# Mutating a minibinder against a bacterial PilZ domain-containing protein

A methionine in a loop beside the target's β-strands marked the binding site, its flexible, nonpolar side chain lying among several binder residues. The target was a bacterial PilZ domain-containing protein, and its site combined hydrophobic strand residues with a number of arginines and lysines. The binder was a helical miniprotein of 72 residues.

Target sequence: MSKKHTFTAMIQDVSAGGAFVEIPFDVEKAFGEKRPKVKATFEGVPYRGILSRMGTENHILIVLKNIREQIGKSAGDTIKVTVELDTEPRILELPKELIKELKKDKIAKTFFDTLSYSHQREYVLWINEAKKEETRLKTCYENN

Starting binder sequence: DDEAYRRFAERALRYFRDLGAGRISLDEFAAFARENRGYMRSMFRDFISLIDKFGFDEELQDEVLEILDDLQ

Co-folded model of the target and the binder:
């Protein structure tokens, strides 16, 4: 069964403005994985991420800027952290056009559903970039 | 030397940006990271800042962190 770990940790910064906390226990022993995906809270604010070493002796967890702003804390502050295994799937927002096309074409839908999250994301971003290109070309044409 | 380092840092920044924008694949990013392992390992802490800066979604962030952590 998933166990929730609660601890306090100091927010540490890096030179370019990112931040992290160190995990004060043996992550591999506790979770059975080298880089477990976790559901965490920072001062009660939820975060989903991965525990990794990133060149440190202990595992770390990134504390994003928007989370630091939500909890009103910064580098040097000590915060209450909880972590537990994350078994919930990540949800990718699909463009309405793609949803419509996938509903019409069962073969395409089956293929798309077999793709990893990152591959599905590449299609979504490619579609969105194509829309930006179309807008840019229209703007250029209209100014000529 | 210092010029080579600066050129690499600029190139790395572009790869992170392009990955977040979907202009390059994770496979392309991983290949770049492996080809430049020495520089990438020397900059691990800076990459935390780049991940934060470009606002990767949760799954992309996790995959990038796995790639970088594997370079150790």
């Amino acid at each position: 069964m998933s166990k929730k770990h609660t601890f306090t940790a100091m927010i540490q910064d890096v030179s370019a403005g990112g931040a992290f906390v160190e995990i004060p226990f043996d992550v591999e022993k506790a979770f059975g994985e080298k880089r477990p995906k976790v559901k965490a809270t920072f001062e009660g604010v939820p975060y989903r991420g991965i525990l990794s070493r990133m060149g440190t002796e202990n595992h770390i967890l990134i504390v994003l800027k928007n989370i630091r702003e939500q909890i009103g804390k910064s580098a040097g502050d000590t915060i209450k952290v909880t972590v537990e295994l994350d078994t919930e799937p990540r949800i990718l927002e699909l463009p309405k056009e793609l949803i419509k096309e996938l509903k019409k074409d069962k073969i395409a839908k089956t293929f798309f559903d077999t793709l990893s999250y990152s591959h599905q994301r590449e299609y979504v971003l490619w579609i969105n970039e194509a829309k930006k290109e179309e807008t840019r070309l229209k703007t250029c044409y209209e100014n000529n | 030397d210092d010029e080579a380092y600066r050129r690499f840092a600029e190139r790395a920044l572009r790869y992170f940006r392009d990955l977040g924008a979907g202009r390059i694949s994770l496979d392309e990013f991983a290949a770049f990271a492996r080809e430049n392992r020495g520089y990438m390992r020397s900059m691990f802490r800076d990459f935390i800042s780049l991940i934060d800066k470009f606002g990767f979604d949760e799954e992309l962030q996790d995959e990038v962190l796995e790639i970088l952590d594997d370079l150790q």

In the starting model, binder helices 3 and 4 covered that methionine, target M54, along with target F20, I50 and I62, while helices 1 and 2 reached target R121 and E122. Every structure and every effect on binding described here was computed rather than measured. Below, residues belong to the binder unless labelled as the target's.

## Variant 1: G20→A, R45→L, E58→L and E59→G

The backbone of G20, in helix 1, hydrogen-bonded to target R121, and R45, in helix 3, lay against target V14 and F20. In helix 4, E58 formed salt bridges with target R48 and R90, and E59 with target K37 and R90. The binder with all four mutations was predicted to outbind the starting design, and it became the running best.

A20 kept the backbone bond, L45 met target F20 and T56, and L58 rested against both arginines. G59 made little contact, and D62 lost a hydrogen bond to the backbone of target I50. Nonpolar packing may have outweighed the lost salt bridges, although no single mutation could be credited.

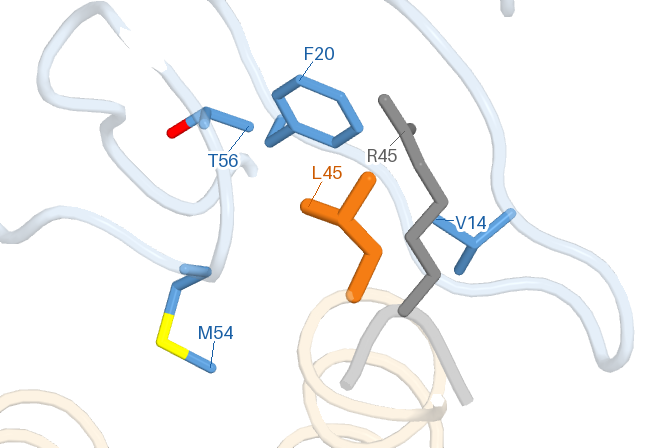
R45→L beside target V14, F20, M54 and T56, with the old side chain gray, the new one orange and target residues blue. The close-ups each come from a single predicted structure, whose polar contacts are dashed; the discussion ignores those that don't recur across predictions.

## Variant 2: D52→R and L58→I

D52, in helix 3, paired with target R68 and hydrogen-bonded to the backbone of target K65, while L58 touched target R48 and R90. What followed from these mutations was a severe impairment of predicted binding.

The binder could not be placed reliably, so its new contacts were unknown. An arginine facing target K65 and R68 would plausibly be repelled, but the isoleucine may also have contributed.

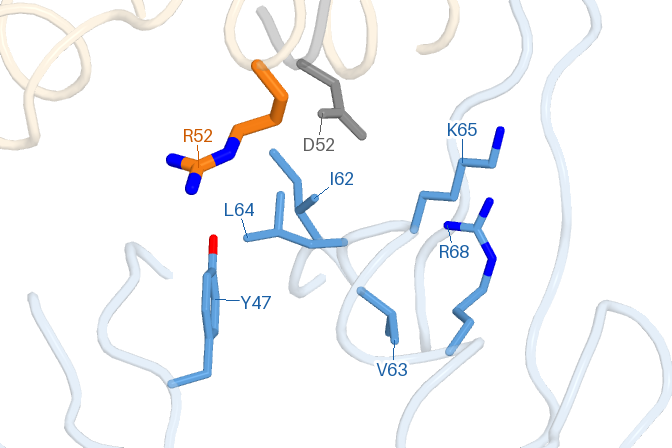
D52→R with target L64, K65 and R68.

## Variant 3: L19→Y and D52→S

L19, in helix 1, bonded through its backbone to target R121, and D52 engaged target L64, K65 and R68. The modelled interface with tyrosine and serine was far worse than that of the running best.

Again no dependable arrangement emerged. Serine brings no positive charge, so simply losing the carboxylate may have been costly, though the bulky tyrosine offered another explanation.

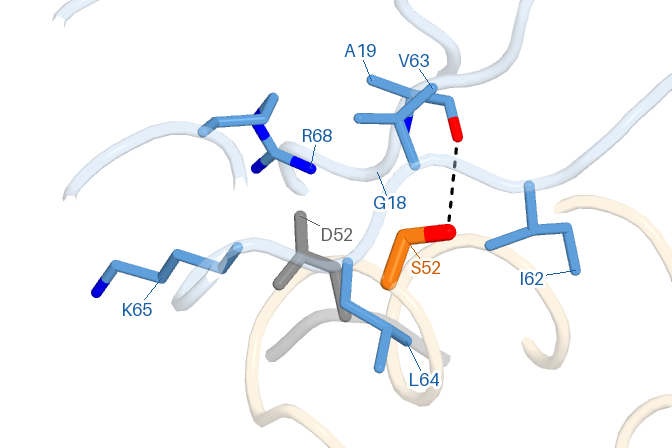
D52→S near target I62, L64, K65 and R68.

## Variant 4: A20→Y and D46→L

A20 made a backbone hydrogen bond to target R121, and D46, in helix 3, hydrogen-bonded to target S15. The predicted outcome for engagement of the target was a loss.

Y20 retained the backbone bond, but L46 found no lasting partner, and L45 slipped off target F20 and T56. New contacts elsewhere, including those of E63 with target Y117, apparently did not compensate for this disturbance of helix 3.

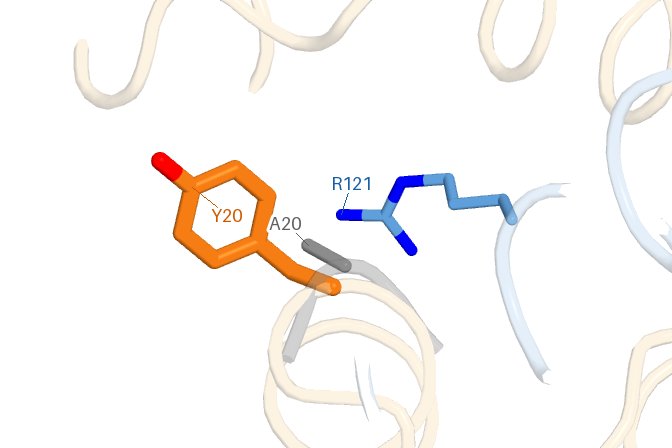
A20→Y beside target R121.

## Variant 5: S49→A and L58→F

S49, in helix 3, touched target A16 and bonded to the backbone of target G18, while L58 lay along target R48 and R90. With both mutations included, the binder was expected to track the running best closely, and neither was kept.

A49 lost the hydrogen bond, whereas the larger F58 also reached target K37, G49 and I50. The two effects may have cancelled, or both may have been small.

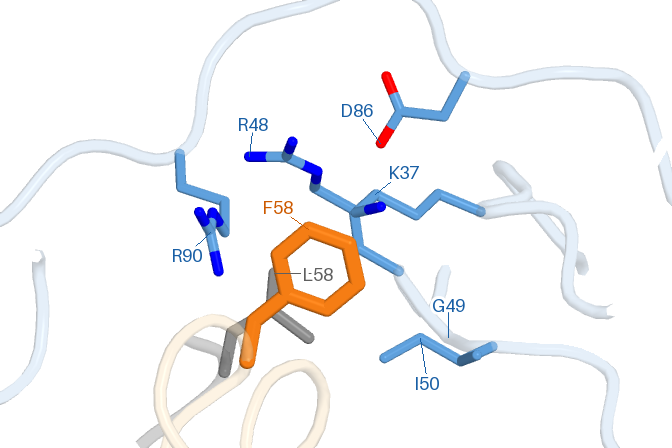
L58→F among target K37, R48, G49, I50 and R90.

## Variant 6: L45→D

L45 sat against target F20 and T56. The computed effect on affinity of placing aspartate there was strongly detrimental.

D45 touched only target V14. Because this mutation stood alone, the loss could be assigned to position 45. A carboxylate gives up water reluctantly and is a poor partner for the face of an aromatic ring, which probably explained the preference for leucine.

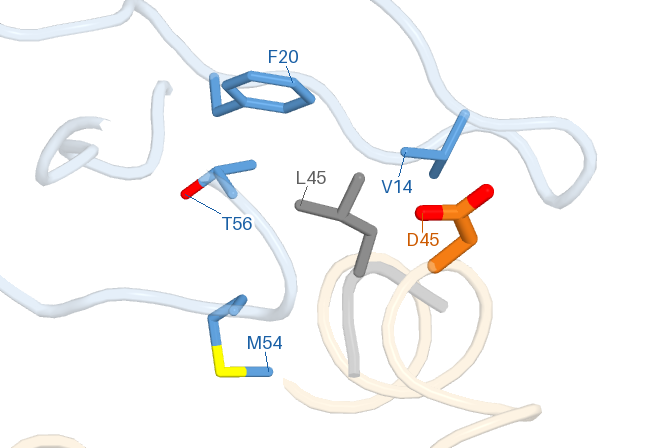
L45→D with target V14, F20, M54 and T56.

## Variant 7: F44→E, L45→W, D52→N and E66→K

In helix 3, F44 touched target M54, L45 met target F20 and T56, and D52 paired with target R68. E66, in helix 4, lay against target R35 and I50. The binder with these mutations was predicted to underperform the running best by a wide margin.

Its position on the target was too uncertain for contacts to be read. Possible causes included a charge beside the methionine, crowding by tryptophan, the missing aspartate and a lysine near target R35.

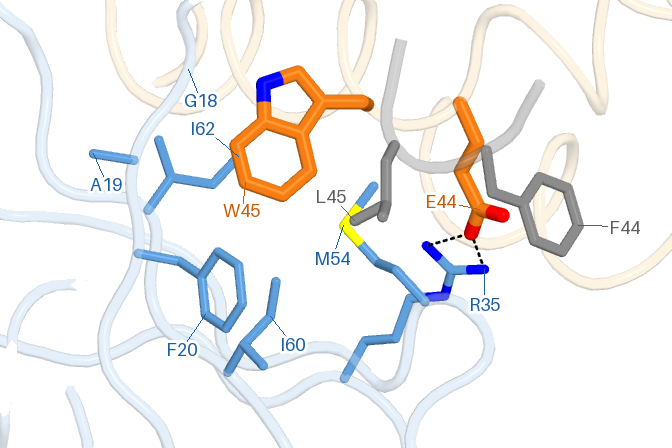
L45→W and F44→E near target F20, M54, I60 and I62.

## Variant 8: L45→D, L58→I, L60→W and L65→F

Four leucines were replaced. L45 had contacted target F20 and T56; in helix 4, L58 had met target R48 and R90, L60 target R121, and L65 target I50, M54 and I62. What followed for modelled binding was a large impairment.

No trustworthy complex resulted. L45→D had been very damaging alone and could have accounted for this, so little was learned about the other three mutations.

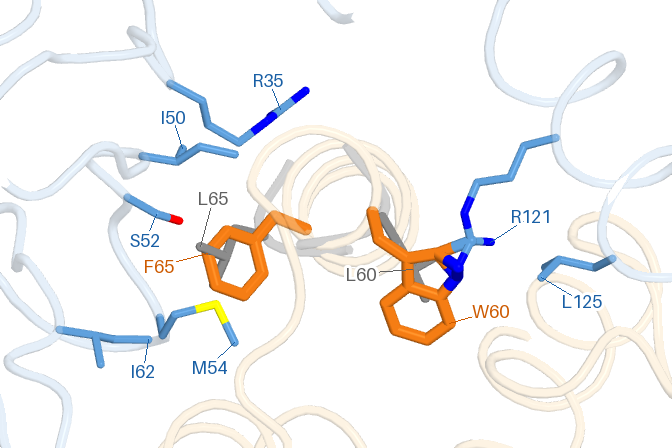
L65→F and L60→W with target I50, M54, I62 and R121.

## Variant 9: F44→A and D57→E

F44 rested on target M54. D57, in the loop before helix 4, hydrogen-bonded to target Y117 and formed a salt bridge with target R121. The predicted interface was better than that of the running best, and both mutations were carried forward.

A44 and E57 kept the same partners. Elsewhere, S25 met target E122, D27 bonded to target H119 and E63 to the backbone of target Y117, while Q72 left target R53. The smaller residue at 44, the longer acid at 57, or both may have let the binder settle against the target's helix.

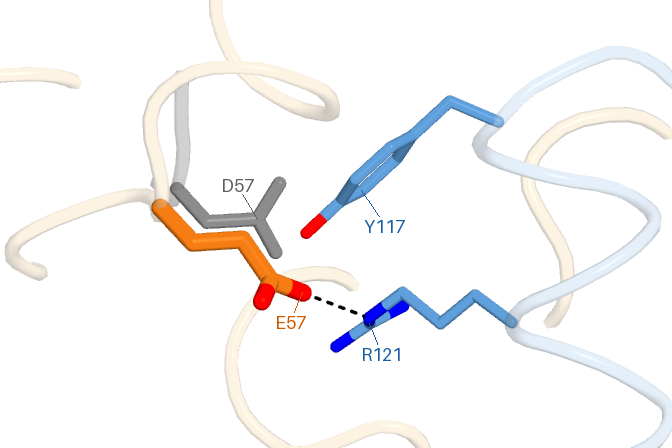
D57→E beside target Y117 and R121.

## Variant 10: D69→I and Q72→L

D69, late in helix 4, formed a salt bridge with target R35 and bonded to the backbone of target R53. The terminal Q72 touched target M54 and G55. For engagement of the target, the computed outcome was a heavy loss.

I69 still touched target R35 and S52 but made neither polar interaction, and L72 met only target M54. A44 and L45 also lost packing. This end of the binder probably relied on polar anchoring that hydrocarbon side chains could not supply.

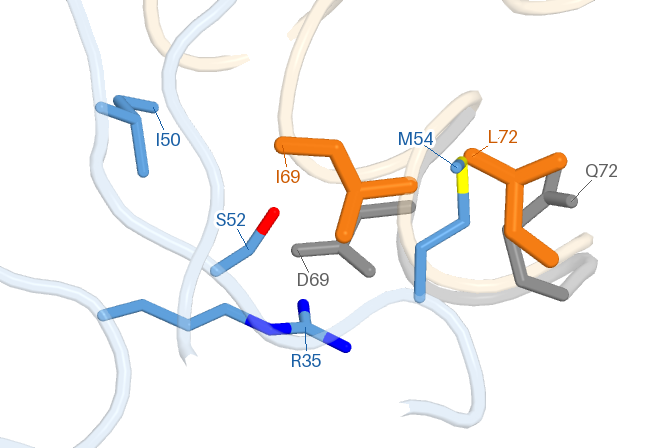
D69→I and Q72→L near target R35, S52 and M54, with the old binder laid onto the new pose.

## Variant 11: A44→P and L45→V

A44 touched target M54, and L45 contacted target F20, M54 and T56. Carrying proline and valine, the binder was predicted to stay level with the running best, which was retained.

P44 only grazed the target, and D69 lost its bond to the target backbone, but V45 lay against target V14 and F20. A smaller aliphatic residue seemed sufficient to cover the phenylalanine.

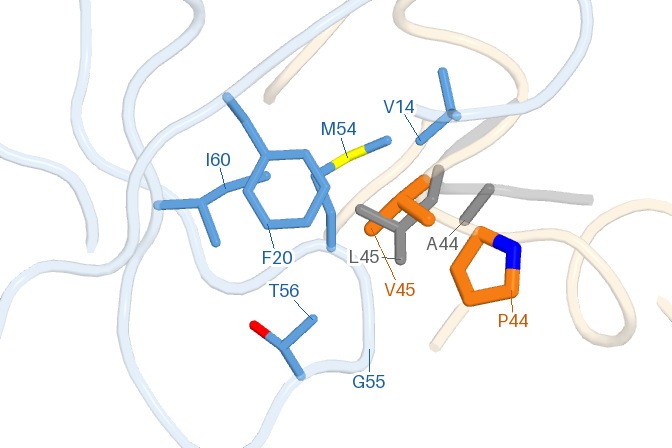
L45→V and A44→P with target V14, F20, M54 and G55.

## Variant 12: L26→N and L45→H

L26, in helix 2, leaned on target S118, while L45 lay among target F20, M54 and T56. The expected effect on affinity was highly detrimental.

N26 added a hydrogen bond to target S118, and H45 one to the backbone of target M54. However, histidine lost contact with target F20, as aspartate had, suggesting that new hydrogen bonds did not replace nonpolar packing there. A cost from N26 could not be excluded.

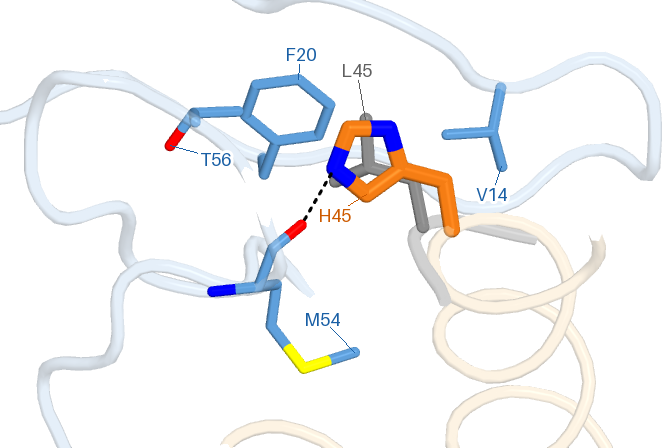
L45→H beside target V14, F20, M54 and T56.

## Variant 13: D27→K and A44→G

D27, in helix 2, hydrogen-bonded to target H119, and A44 touched target M54. In the prediction, the binder with both mutations matched the running best, and it was not adopted.

K27 merely brushed target E122, and G44 had no stable contact, although F47 now reached target M54. Neither original contact appeared essential, perhaps because neighbouring residues compensated.

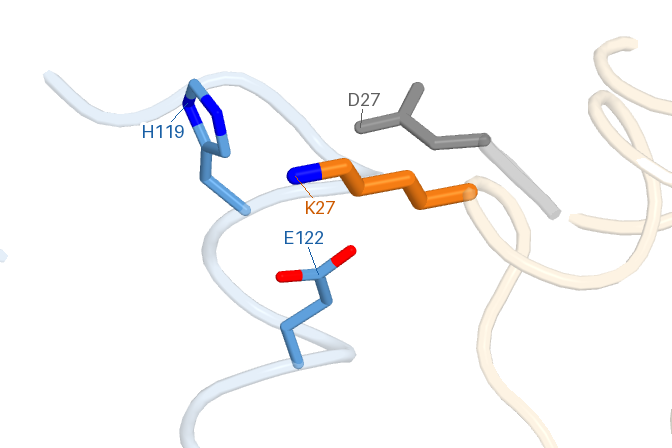
D27→K near target H119 and E122.

## Variant 14: D46→L, L58→E, D62→S and D69→E

D46 bonded to target S15, and L58 touched target R48 and R90. Further along helix 4, D62 paired with target R90 and D69 with target R35. These changes brought a marked impairment of predicted binding.

L46 lost the hydrogen bond and S62 the salt bridge, while S25 and D27 let go of the target's helix. E58 gained a bridge to target R48, and E69 kept its polar interactions but lost packing. The damage may have been cumulative.

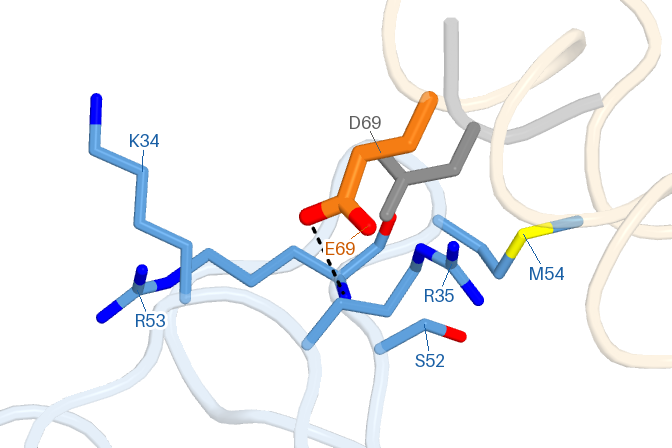
D69→E with target R35, S52, R53 and M54.

## Variant 15: G59→D and Q61→E

G59 made only glancing contact with target R90 and Y117, and Q61, also in helix 4, hydrogen-bonded to target Y47. With two added acids, the computed interface was worse than that of the running best.

D59 gained a salt bridge to target R90, and E61 kept its hydrogen bond, but L19 and A20 lost their backbone bonds to target R121. Accommodating the acids may have shifted helix 1, making a local gain costly elsewhere.

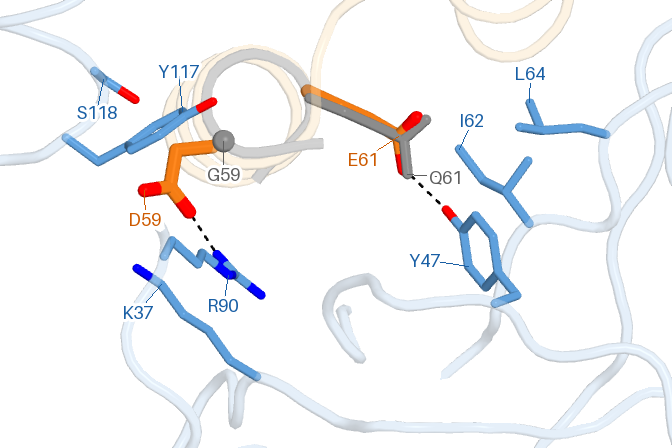
G59→D and Q61→E among target K37, Y47, R90 and Y117.

## Variant 16: S25→T

S25, in the loop before helix 2, rested against target E122. With threonine in its place, the binder was expected to perform much like the running best, so serine stayed.

T25 made the same contact, and its extra methyl group apparently added little.

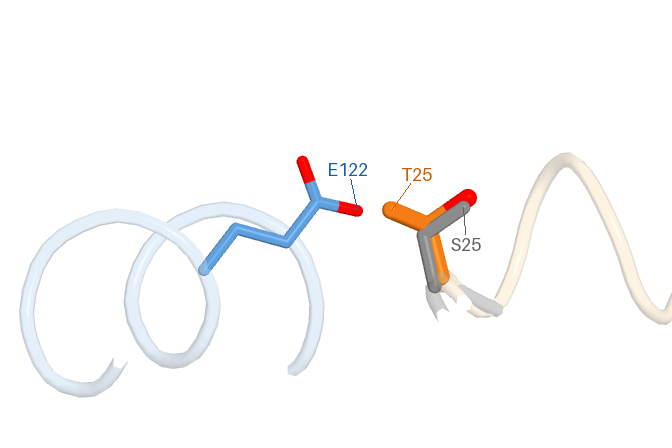
S25→T beside target E122.

## Variant 17: Q61→R

Q61 reached the target through a hydrogen bond to target Y47. The predicted effect of arginine on affinity was beneficial, and this variant became the running best.

R61 lay against target Y47 and hydrogen-bonded to the backbone of target R48. Its long side chain probably helped by combining packing with a bond to the strand, despite the site's many positive charges.

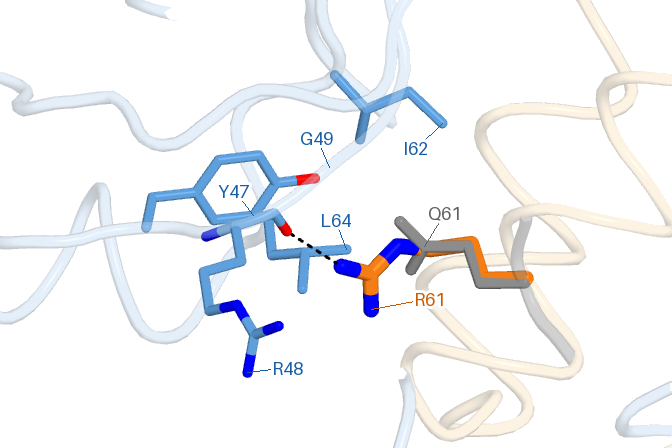
Q61→R with target Y47, R48 and G49.

## Variant 18: G59→F and D62→E

G59 skimmed target R90 and Y117, while D62 touched target K37 and I50 and paired with target R90. The modelled outcome for engagement was a large loss.

No binding geometry could be assigned with confidence, so contacts offered no explanation. Phenylalanine may have lacked room, or the longer acid may have been misplaced.

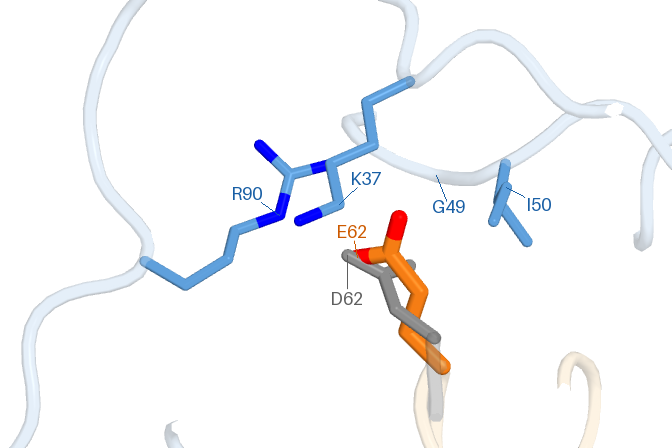
D62→E near target K37, I50 and R90, with the variant laid onto the earlier design's pose.

## The resulting design and what the predictions favored

Variant 17 was the overall best, with a confidently modelled interface and far better predicted binding than the start. It carried G20→A, F44→A, R45→L, D57→E, E58→L, E59→G and Q61→R.

Final binder sequence: DDEAYRRFAERALRYFRDLAAGRISLDEFAAFARENRGYMRSMALDFISLIDKFGFELGLRDEVLEILDDLQ

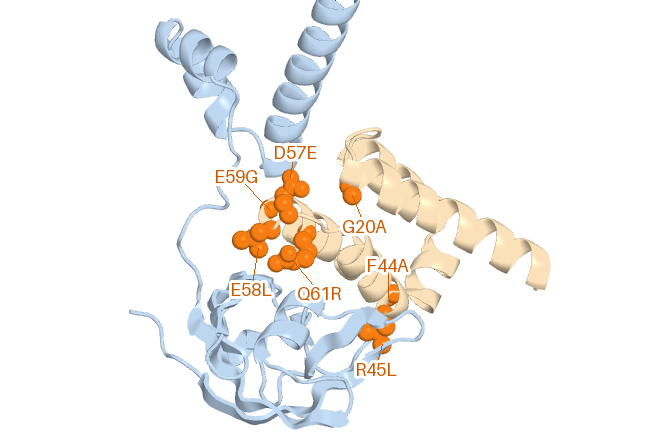
The whole final complex, with the target pale blue, the binder pale orange and side chains that differ from the start as orange spheres.

The predictions favored a nonpolar centre over target F20, I50, M54 and I62. Position 45 did best with leucine or valine, whereas aspartate, and probably histidine, suited it poorly. I48 and L65 also covered this surface, although neither was tested alone. At position 61, arginine was favored against target Y47 and the adjoining backbone.

Around that centre, the favored designs set acids against target arginines: D52 with target R68, E57 with target R121, D62 with target R90 and D69 with target R35. Every variant that replaced one of those aspartates, or D46 beside target S15, fared worse, though always alongside other mutations. Positions 25, 27 and 44 were more tolerant, and glycine at 59 accompanied the best results. The predictions thus favored keeping the aspartates and avoiding polar residues against target F20, and they gave no support to adding acids merely because the site was basic.